Student: The target is a STAS domain-containing protein from Bacillota.

Target sequence: MRMFKEGNNTFITVINNNFIVALPEEMTNETIRKIENMVTEKAYRNDINGAILNFSMVSVMDTYTYLAFVRITNVFSLMGIHTVWVGLRPGVVSGLMDLDVTVNLKIKMAMNLELGLALIDNNKY

Starting nanobody sequence: QLQLVESGGGLVQAGGSMRLSCAASRNIISFLVGWHRQAPGKQRELVAKIRRESTKYADSVKGRFTISRDNTKNTVYLQMNSLKVEDTAVYYCAAIDFKTFRGYWGQGTQVTVSS

Structure prediction before any mutation:
């Protein structure tokens, strides 16, 4: 098991060549850019096959934050990394639906980390 | 802004060879460049990727396909040998700029392998 940290609030765990990114409760635009740079660089350097973006601690998500993680997901797709978003709270999901944003990339989601890992292992959705 | 244009696709007999080219509108020496393919009714999959001299291949094409680059022409190639009917797909070039963390796709080129 390998871990990477961005400050005390964001860290990456590597399990079976899968990235698990634990996102903090609140993120400023500056923090989001640092996370974006760090996660993408580490994913490339560690030659991973799958990634979990874990939003379980995230209390609110605005358009800037959403689009940043969509951008990360798109870059992972270009690297051949299958990405699943896990742990989105109902209030966050409702807020995203109100924003009515669309992307070309179909994002896979799961209720929790265990189910997200199962999706990556099965490579089905 | 980066533009990627694929070329070299077409019809080829099984067992044959074909070389795809991905021409970039500007210098891509620091980029990660990959070839993806999408067969009818299937998900798009990574076939090969290259950054500088580091290469990696999907298991289904390892030993048959070779990715390479010519930095003087801003071009990345995919040499495909011992082609099989299963290799029939639209092949897409993709590039990632690690300075801006932006990704770019080409329009794709059709490869059809007949028996």
């Amino acid at each position: 098991m390998r871990m990477f940290k961005e400050g005390n609030n964001t860290f990456i765990t590597v399990i079976n060549n899968n990235f698990i990114v634990a996102l903090p409760e609140e993120m400023t635009n500056e923090t989001i850019r640092k996370i974006e740079n760090m996660v993408t660089e580490k994913a490339y350097r560690n030659d991973i096959n799958g990634a979990i973006l874990n939003f379980s601690m995230v209390s609110v998500m605005d358009t800037y934050t959403y689009l940043a993680f969509v951008r990360i997901t798109n870059v992972f797709s270009l690297m051949g990394i299958h990405t699943v978003w896990v742990g989105l709270r109902p209030g966050v999901v409702s807020g995203l639906m109100d924003l009515d944003v669309t992307v070309n990339l179909k994002i896979k989601m799961a209720m929790n980390l265990e189910l997200g890992l199962a999706l990556i292992d099965n490579n089905k959705y | 802004q980066l533009q990627l244009v694929e070329s070299g696709g077409g019809l080829v007999q099984a067992g044959g060879s074909m070389r795809l080219s991905c021409a970039a509108s500007r210098n891509i020496i620091s980029f990660l460049v990959g070839w993806h393919r999408q067969a009818p009714g299937k998900q798009r999959e990574l076939v090969a990727k290259i950054r500088r001299e580091s290469t990696k291949y999907a298991d289904s094409v390892k030993g048959r396909f070779t990715i390479s680059r010519d930095n003087t022409k801003n071009t990345v190639y995919l040499q495909m040998n011992s082609l099989k009917v299963e290799d029939t797909a639209v092949y897409y070039c993709a590039a990632i700029d690690f300075k801006t963390f932006r990704g770019y796709w080409g329009q794709g080129t059709q490869v059809t392998v007949s028996s």

Tutor: Every structure and every change in binding here comes from a computational model, not from measurement.

Student: Numbering sequentially along each chain, what does K56N in the binder's CDR2 do?

Tutor: Predicted binding is about the same, so the starting design remains our baseline. K56 forms a salt bridge with target D47, whereas the shorter, neutral asparagine finds no lasting partner. That suggests the charge pair adds little overall.

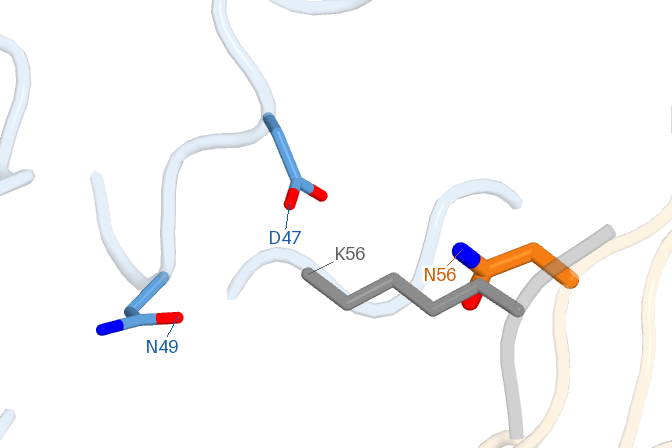
K56N near target D47 and N49, with the old side chain gray, the new one orange and target residues blue. Throughout, dashed lines are the polar contacts of just the one model drawn; some don't hold up in repeat predictions, and the text doesn't count them.

Student: What about G103I in CDR3?

Tutor: This variant is predicted to bind far more weakly and is dropped. The glycine only grazes target L78. With isoleucine, the model cannot place the binder reliably, so there are no new contacts to interpret. A branched side chain might crowd the interface or strain the loop.

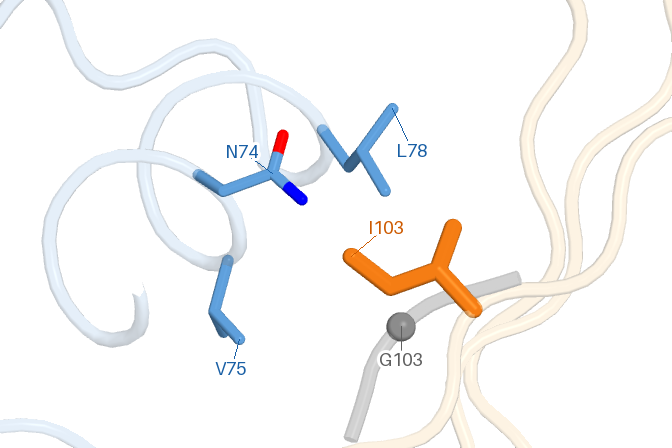
G103I with target N74, V75 and L78.

Student: How does I96W, also in CDR3, fare?

Tutor: It is predicted to bind more weakly, so I96 stays. Isoleucine rests on a hydrophobic patch made of target V75, L78 and M79. Tryptophan is also hydrophobic but may be too bulky to fit there. That is tentative, because the variant has no dependable modelled placement.

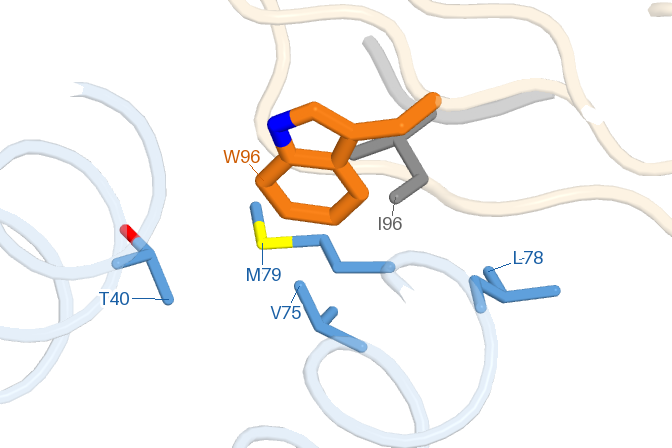
I96W beside target T40, V75, L78 and M79.

Student: What happens with K56Y?

Tutor: The nanobody is predicted to bind more tightly, and this variant becomes the baseline. The salt bridge to target D47 gives way to a tyrosine lying against target N46. Since asparagine also removes the charge without a gain, the ring probably supplies the benefit. Elsewhere, binder F101 shifts from the target's polar N37 and T40 to its hydrophobic V39, I72 and V75, which may contribute too.

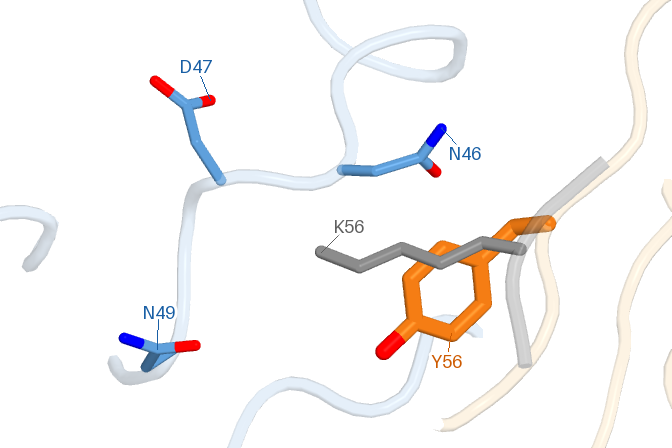
K56Y with target N46, D47 and N49.

Student: And R51Y in CDR2?

Tutor: It is predicted to bind more tightly, so it joins K56Y in the baseline. In the K56Y design, the arginine only skims target T40 and A43, while tyrosine settles against A43 and Y44. A flat ring plausibly suits that methyl group and aromatic neighbour better than a flexible, charged chain does.

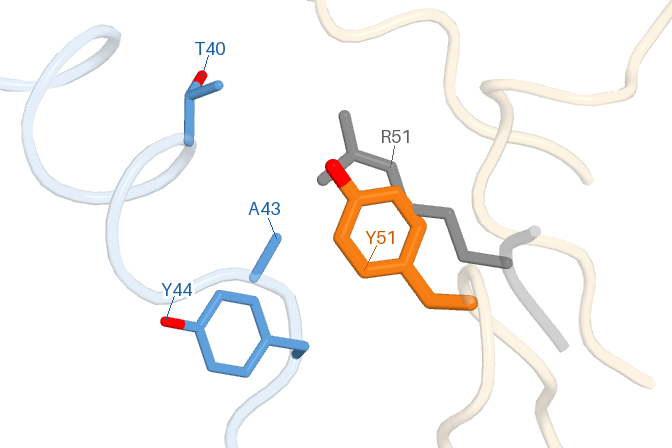
R51Y next to target T40, A43 and Y44.

Student: What does K49L do in the same loop?

Tutor: With leucine, the binder is predicted to bind far more weakly, and K49 is kept. Lysine donates a hydrogen bond to the backbone of target M79. Leucine still touches M79, but its side chain has no donor, and nonpolar contact seems a poor replacement for that bond.

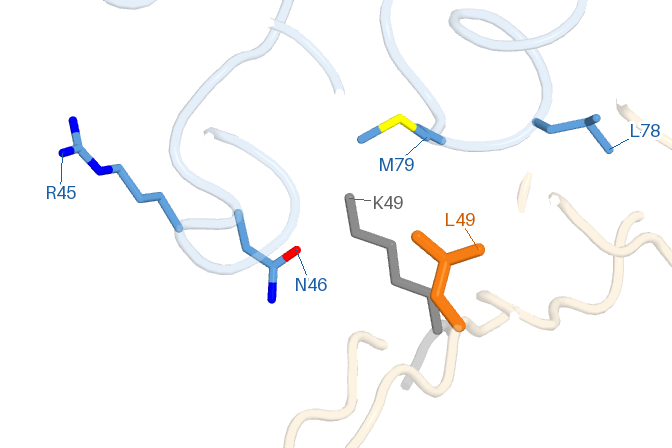
K49L among target R45, N46, L78 and M79.

Student: How does Y51V compare with the baseline?

Tutor: Valine is predicted to make the design bind more weakly, so tyrosine carries forward. Y51 spans target A43 and Y44, while the smaller valine reaches only Y44. Being nonpolar appears insufficient here without the breadth to cover both residues.

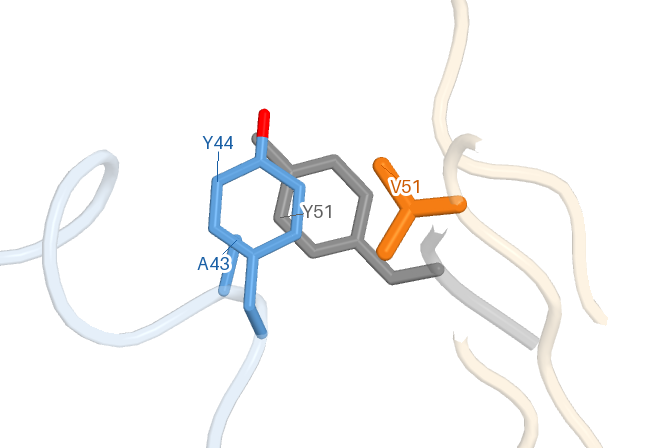
Y51V alongside target A43 and Y44.

Student: What comes of F101Y in CDR3?

Tutor: The variant is predicted to bind far more weakly and is set aside. Phenylalanine nestles among target E36, V39, I72 and V75, and tyrosine keeps all of these except I72. The added hydroxyl may be costly to bury, or may hold the ring back from the hydrophobic surface.

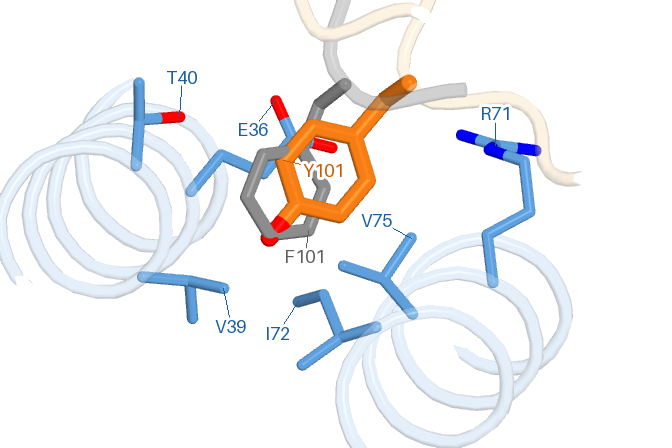
F101Y with target E36, V39, T40, R71, I72 and V75.

Student: And the CDR2 substitution S54I?

Tutor: Predicted binding is essentially unchanged, and the baseline keeps serine. S54 forms hydrogen bonds to target N46 and the backbone of Y44, whereas isoleucine only brushes those residues. Perhaps these bonds are worth little more than the ones the same groups would make with water.

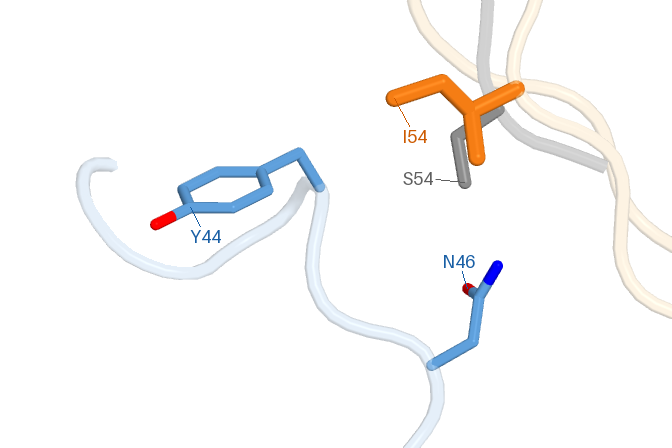
S54I near target Y44 and N46.

Student: What is the result for F101H?

Tutor: Histidine is predicted to make the nanobody bind much more weakly, so it is not adopted. It stays by target E36 but leaves V39, I72 and V75, forming a hydrogen bond to N37 instead. Binder Y51 and F98 also lose target A43, and binder Y56 loses target N46, although binder L32 gains target Y44. The more polar ring seems to give up a hydrophobic anchor and unsettle the wider interface.

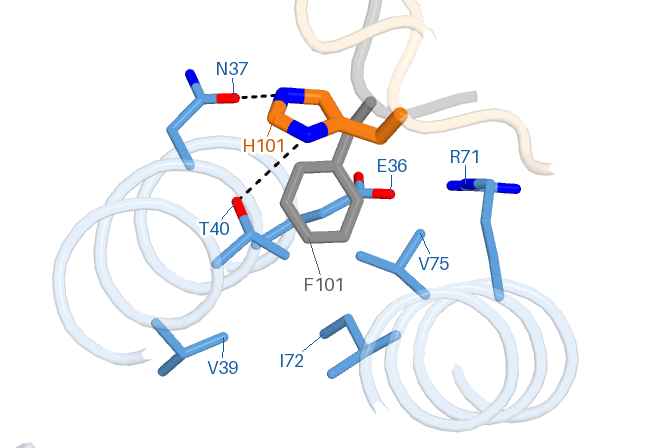
F101H amid target E36, N37, V39, T40, R71, I72 and V75.

Student: How about L32V in CDR1?

Tutor: It is predicted to bind far more weakly, and leucine remains. In the baseline, L32 makes only glancing contact with target A43, L78 and M79, and valine retains just the light touch on A43. Such faint contacts do not explain so large an effect. Leucine might help support the neighbouring binder loops.

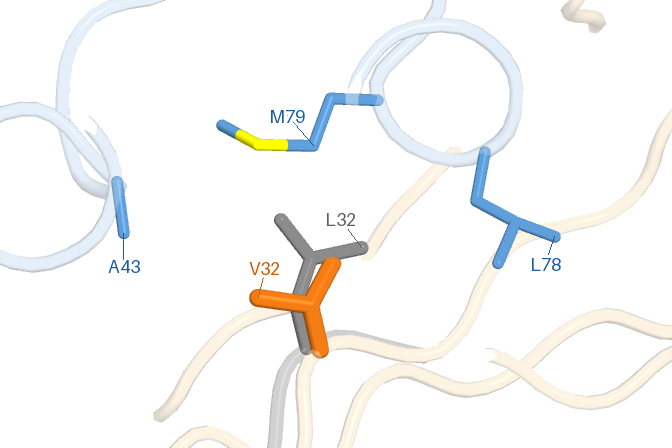
L32V with target A43, L78 and M79.

Student: What does F98H in CDR3 do?

Tutor: This design is predicted to bind much more weakly, so F98 is retained. Phenylalanine lies against target T40 and A43, while histidine holds only T40, and binder Y51 loses A43 as well. The two binder rings may work together to cover this small alanine, a job that a smaller, more polar ring would do poorly.

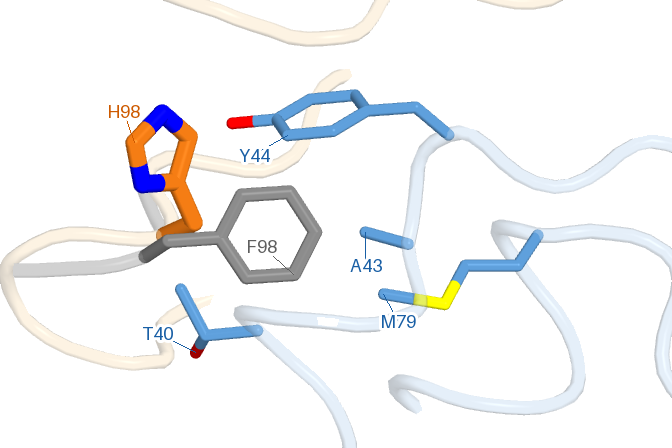
F98H beside target T40, A43, Y44 and M79.

Student: Where does F101I leave the design?

Tutor: It is predicted to bind far more weakly than the baseline, which stands. Isoleucine touches target E36 but loses V39, I72 and V75. Hydrophobic character alone appears inadequate, probably because the shorter, branched chain lacks the reach and flat face of phenylalanine.

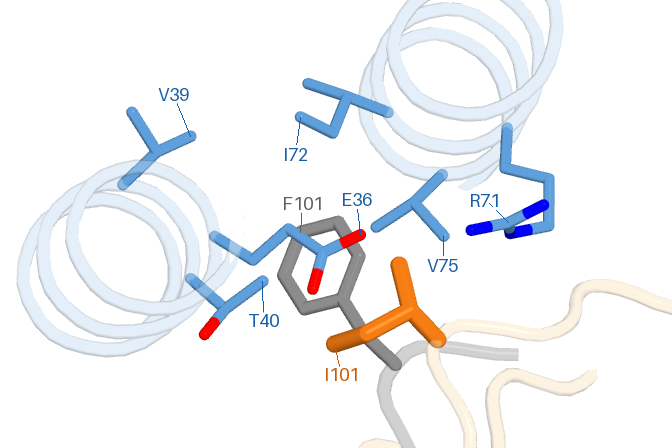
F101I near target E36, V39, T40, R71, I72 and V75.

Student: What about K49Y in the binder?

Tutor: With tyrosine there, the nanobody is predicted to bind much more weakly, so lysine stays. The hydrogen bond to the target M79 backbone disappears, leaving a ring that only skirts target A43, N46 and M79. Binder S54 gains some contact with target Y44, without making up the loss. Leucine and tyrosine both forfeit the same bond, which points to its importance, though the lost charge could also matter.

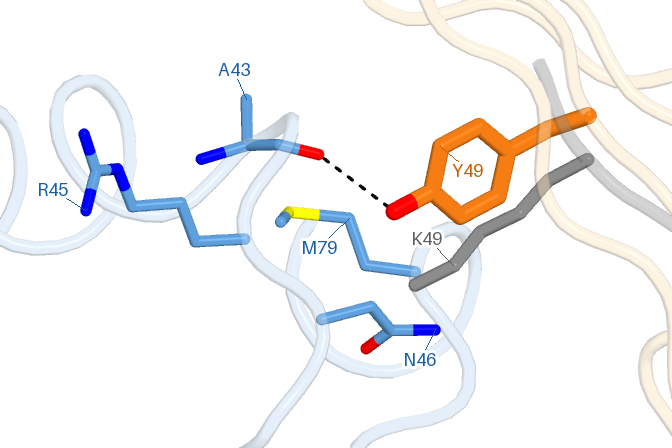
K49Y with target A43, R45, N46 and M79.

Student: How does I96M turn out?

Tutor: The methionine variant is predicted to bind more weakly and is left behind. It keeps isoleucine's contacts with target V75 and L78 but loses M79. Taken with the tryptophan result, this suggests that the patch prefers a compact, branched shape to a flexible or bulky one.

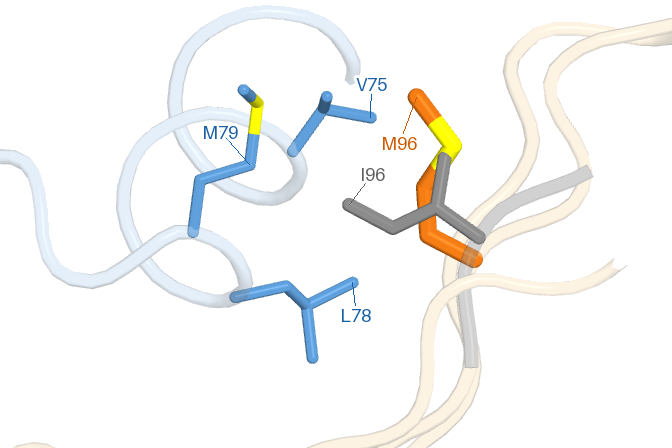
I96M next to target V75, L78 and M79.

Student: And T55S in CDR2?

Tutor: It is predicted to bind about as tightly as the baseline, so threonine stays. T55 forms a hydrogen bond to target N46 through its own backbone, while serine makes only slight contact with N46. Neither that bond nor threonine's extra methyl group appears decisive.

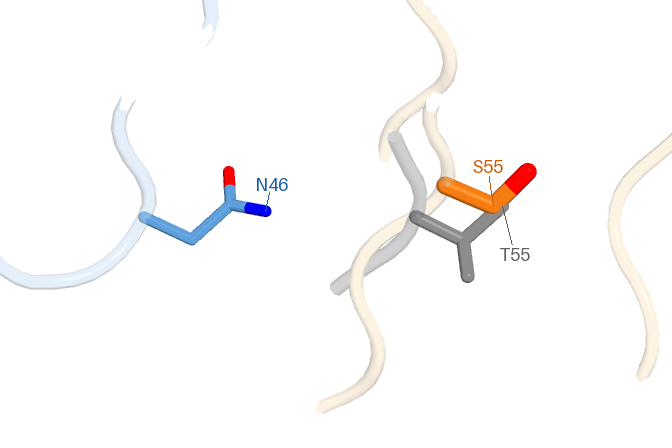
T55S beside target N46.

Student: What happens with F101R?

Tutor: The variant is predicted to bind far more weakly, and phenylalanine is kept. Arginine touches target E36, N37 and R71 and forms a hydrogen bond to N37, but gives up V39, I72 and V75. As with histidine, binder Y51 and F98 lose target A43, and binder Y56 loses target N46. A charged side chain probably favors the polar rim over the hydrophobic centre. Every replacement tried for F101 loses target I72, so reaching it may be especially valuable.

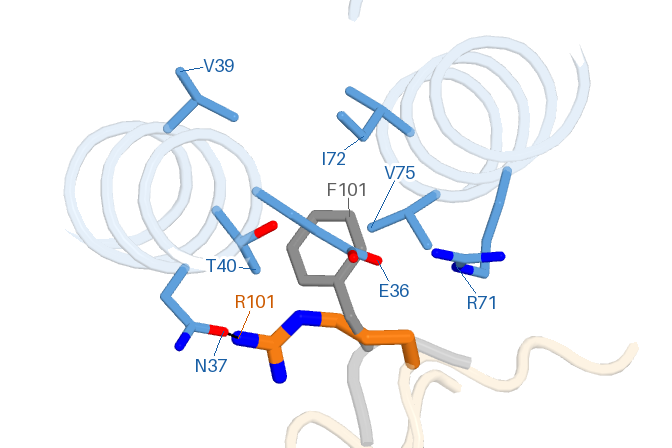
F101R among target E36, N37, V39, T40, R71, I72 and V75.

Student: Which design is best overall?

Tutor: The one carrying K56Y and R51Y. It is predicted to bind far more tightly than the starting nanobody, with moderate confidence in the modelled interface.

Final sequence: QLQLVESGGGLVQAGGSMRLSCAASRNIISFLVGWHRQAPGKQRELVAKIYRESTYYADSVKGRFTISRDNTKNTVYLQMNSLKVEDTAVYYCAAIDFKTFRGYWGQGTQVTVSS

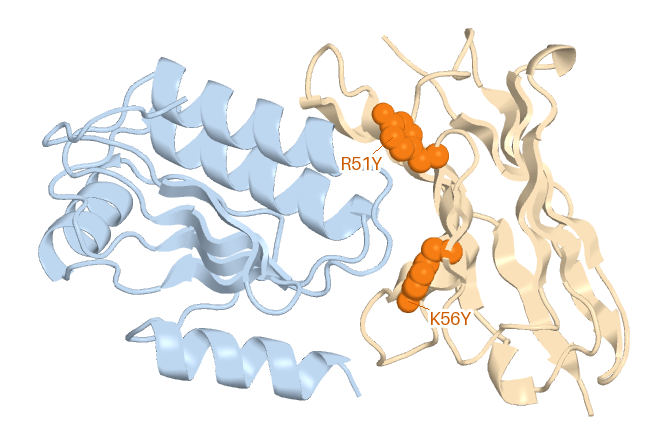
The whole final complex, with the target pale blue, the binder pale orange and the substituted side chains Y51 and Y56 as orange spheres.

Student: So what does this target want from a binder?

Tutor: The predictions favor closely fitted hydrophobic side chains in CDR3: phenylalanine at 101 against target V39, I72 and V75, isoleucine at 96 against V75, L78 and M79, and phenylalanine at 98 over T40 and A43. In CDR2, they favor lysine at 49 bonding to the target M79 backbone, tyrosine at 51 across target A43 and Y44, and tyrosine at 56 against target N46. Binder framework residues H36 and W105 also meet target L78, though no variant tests them.

The changes to avoid are polar or differently shaped side chains at 101, histidine at 98, a larger or more flexible residue at 96, and loss of the lysine at 49. The predictions also prefer binder L32 to valine and G103 to isoleucine, despite their faint contacts, while positions 54 and 55 tolerate the substitutions tried even though hydrogen bonds are lost.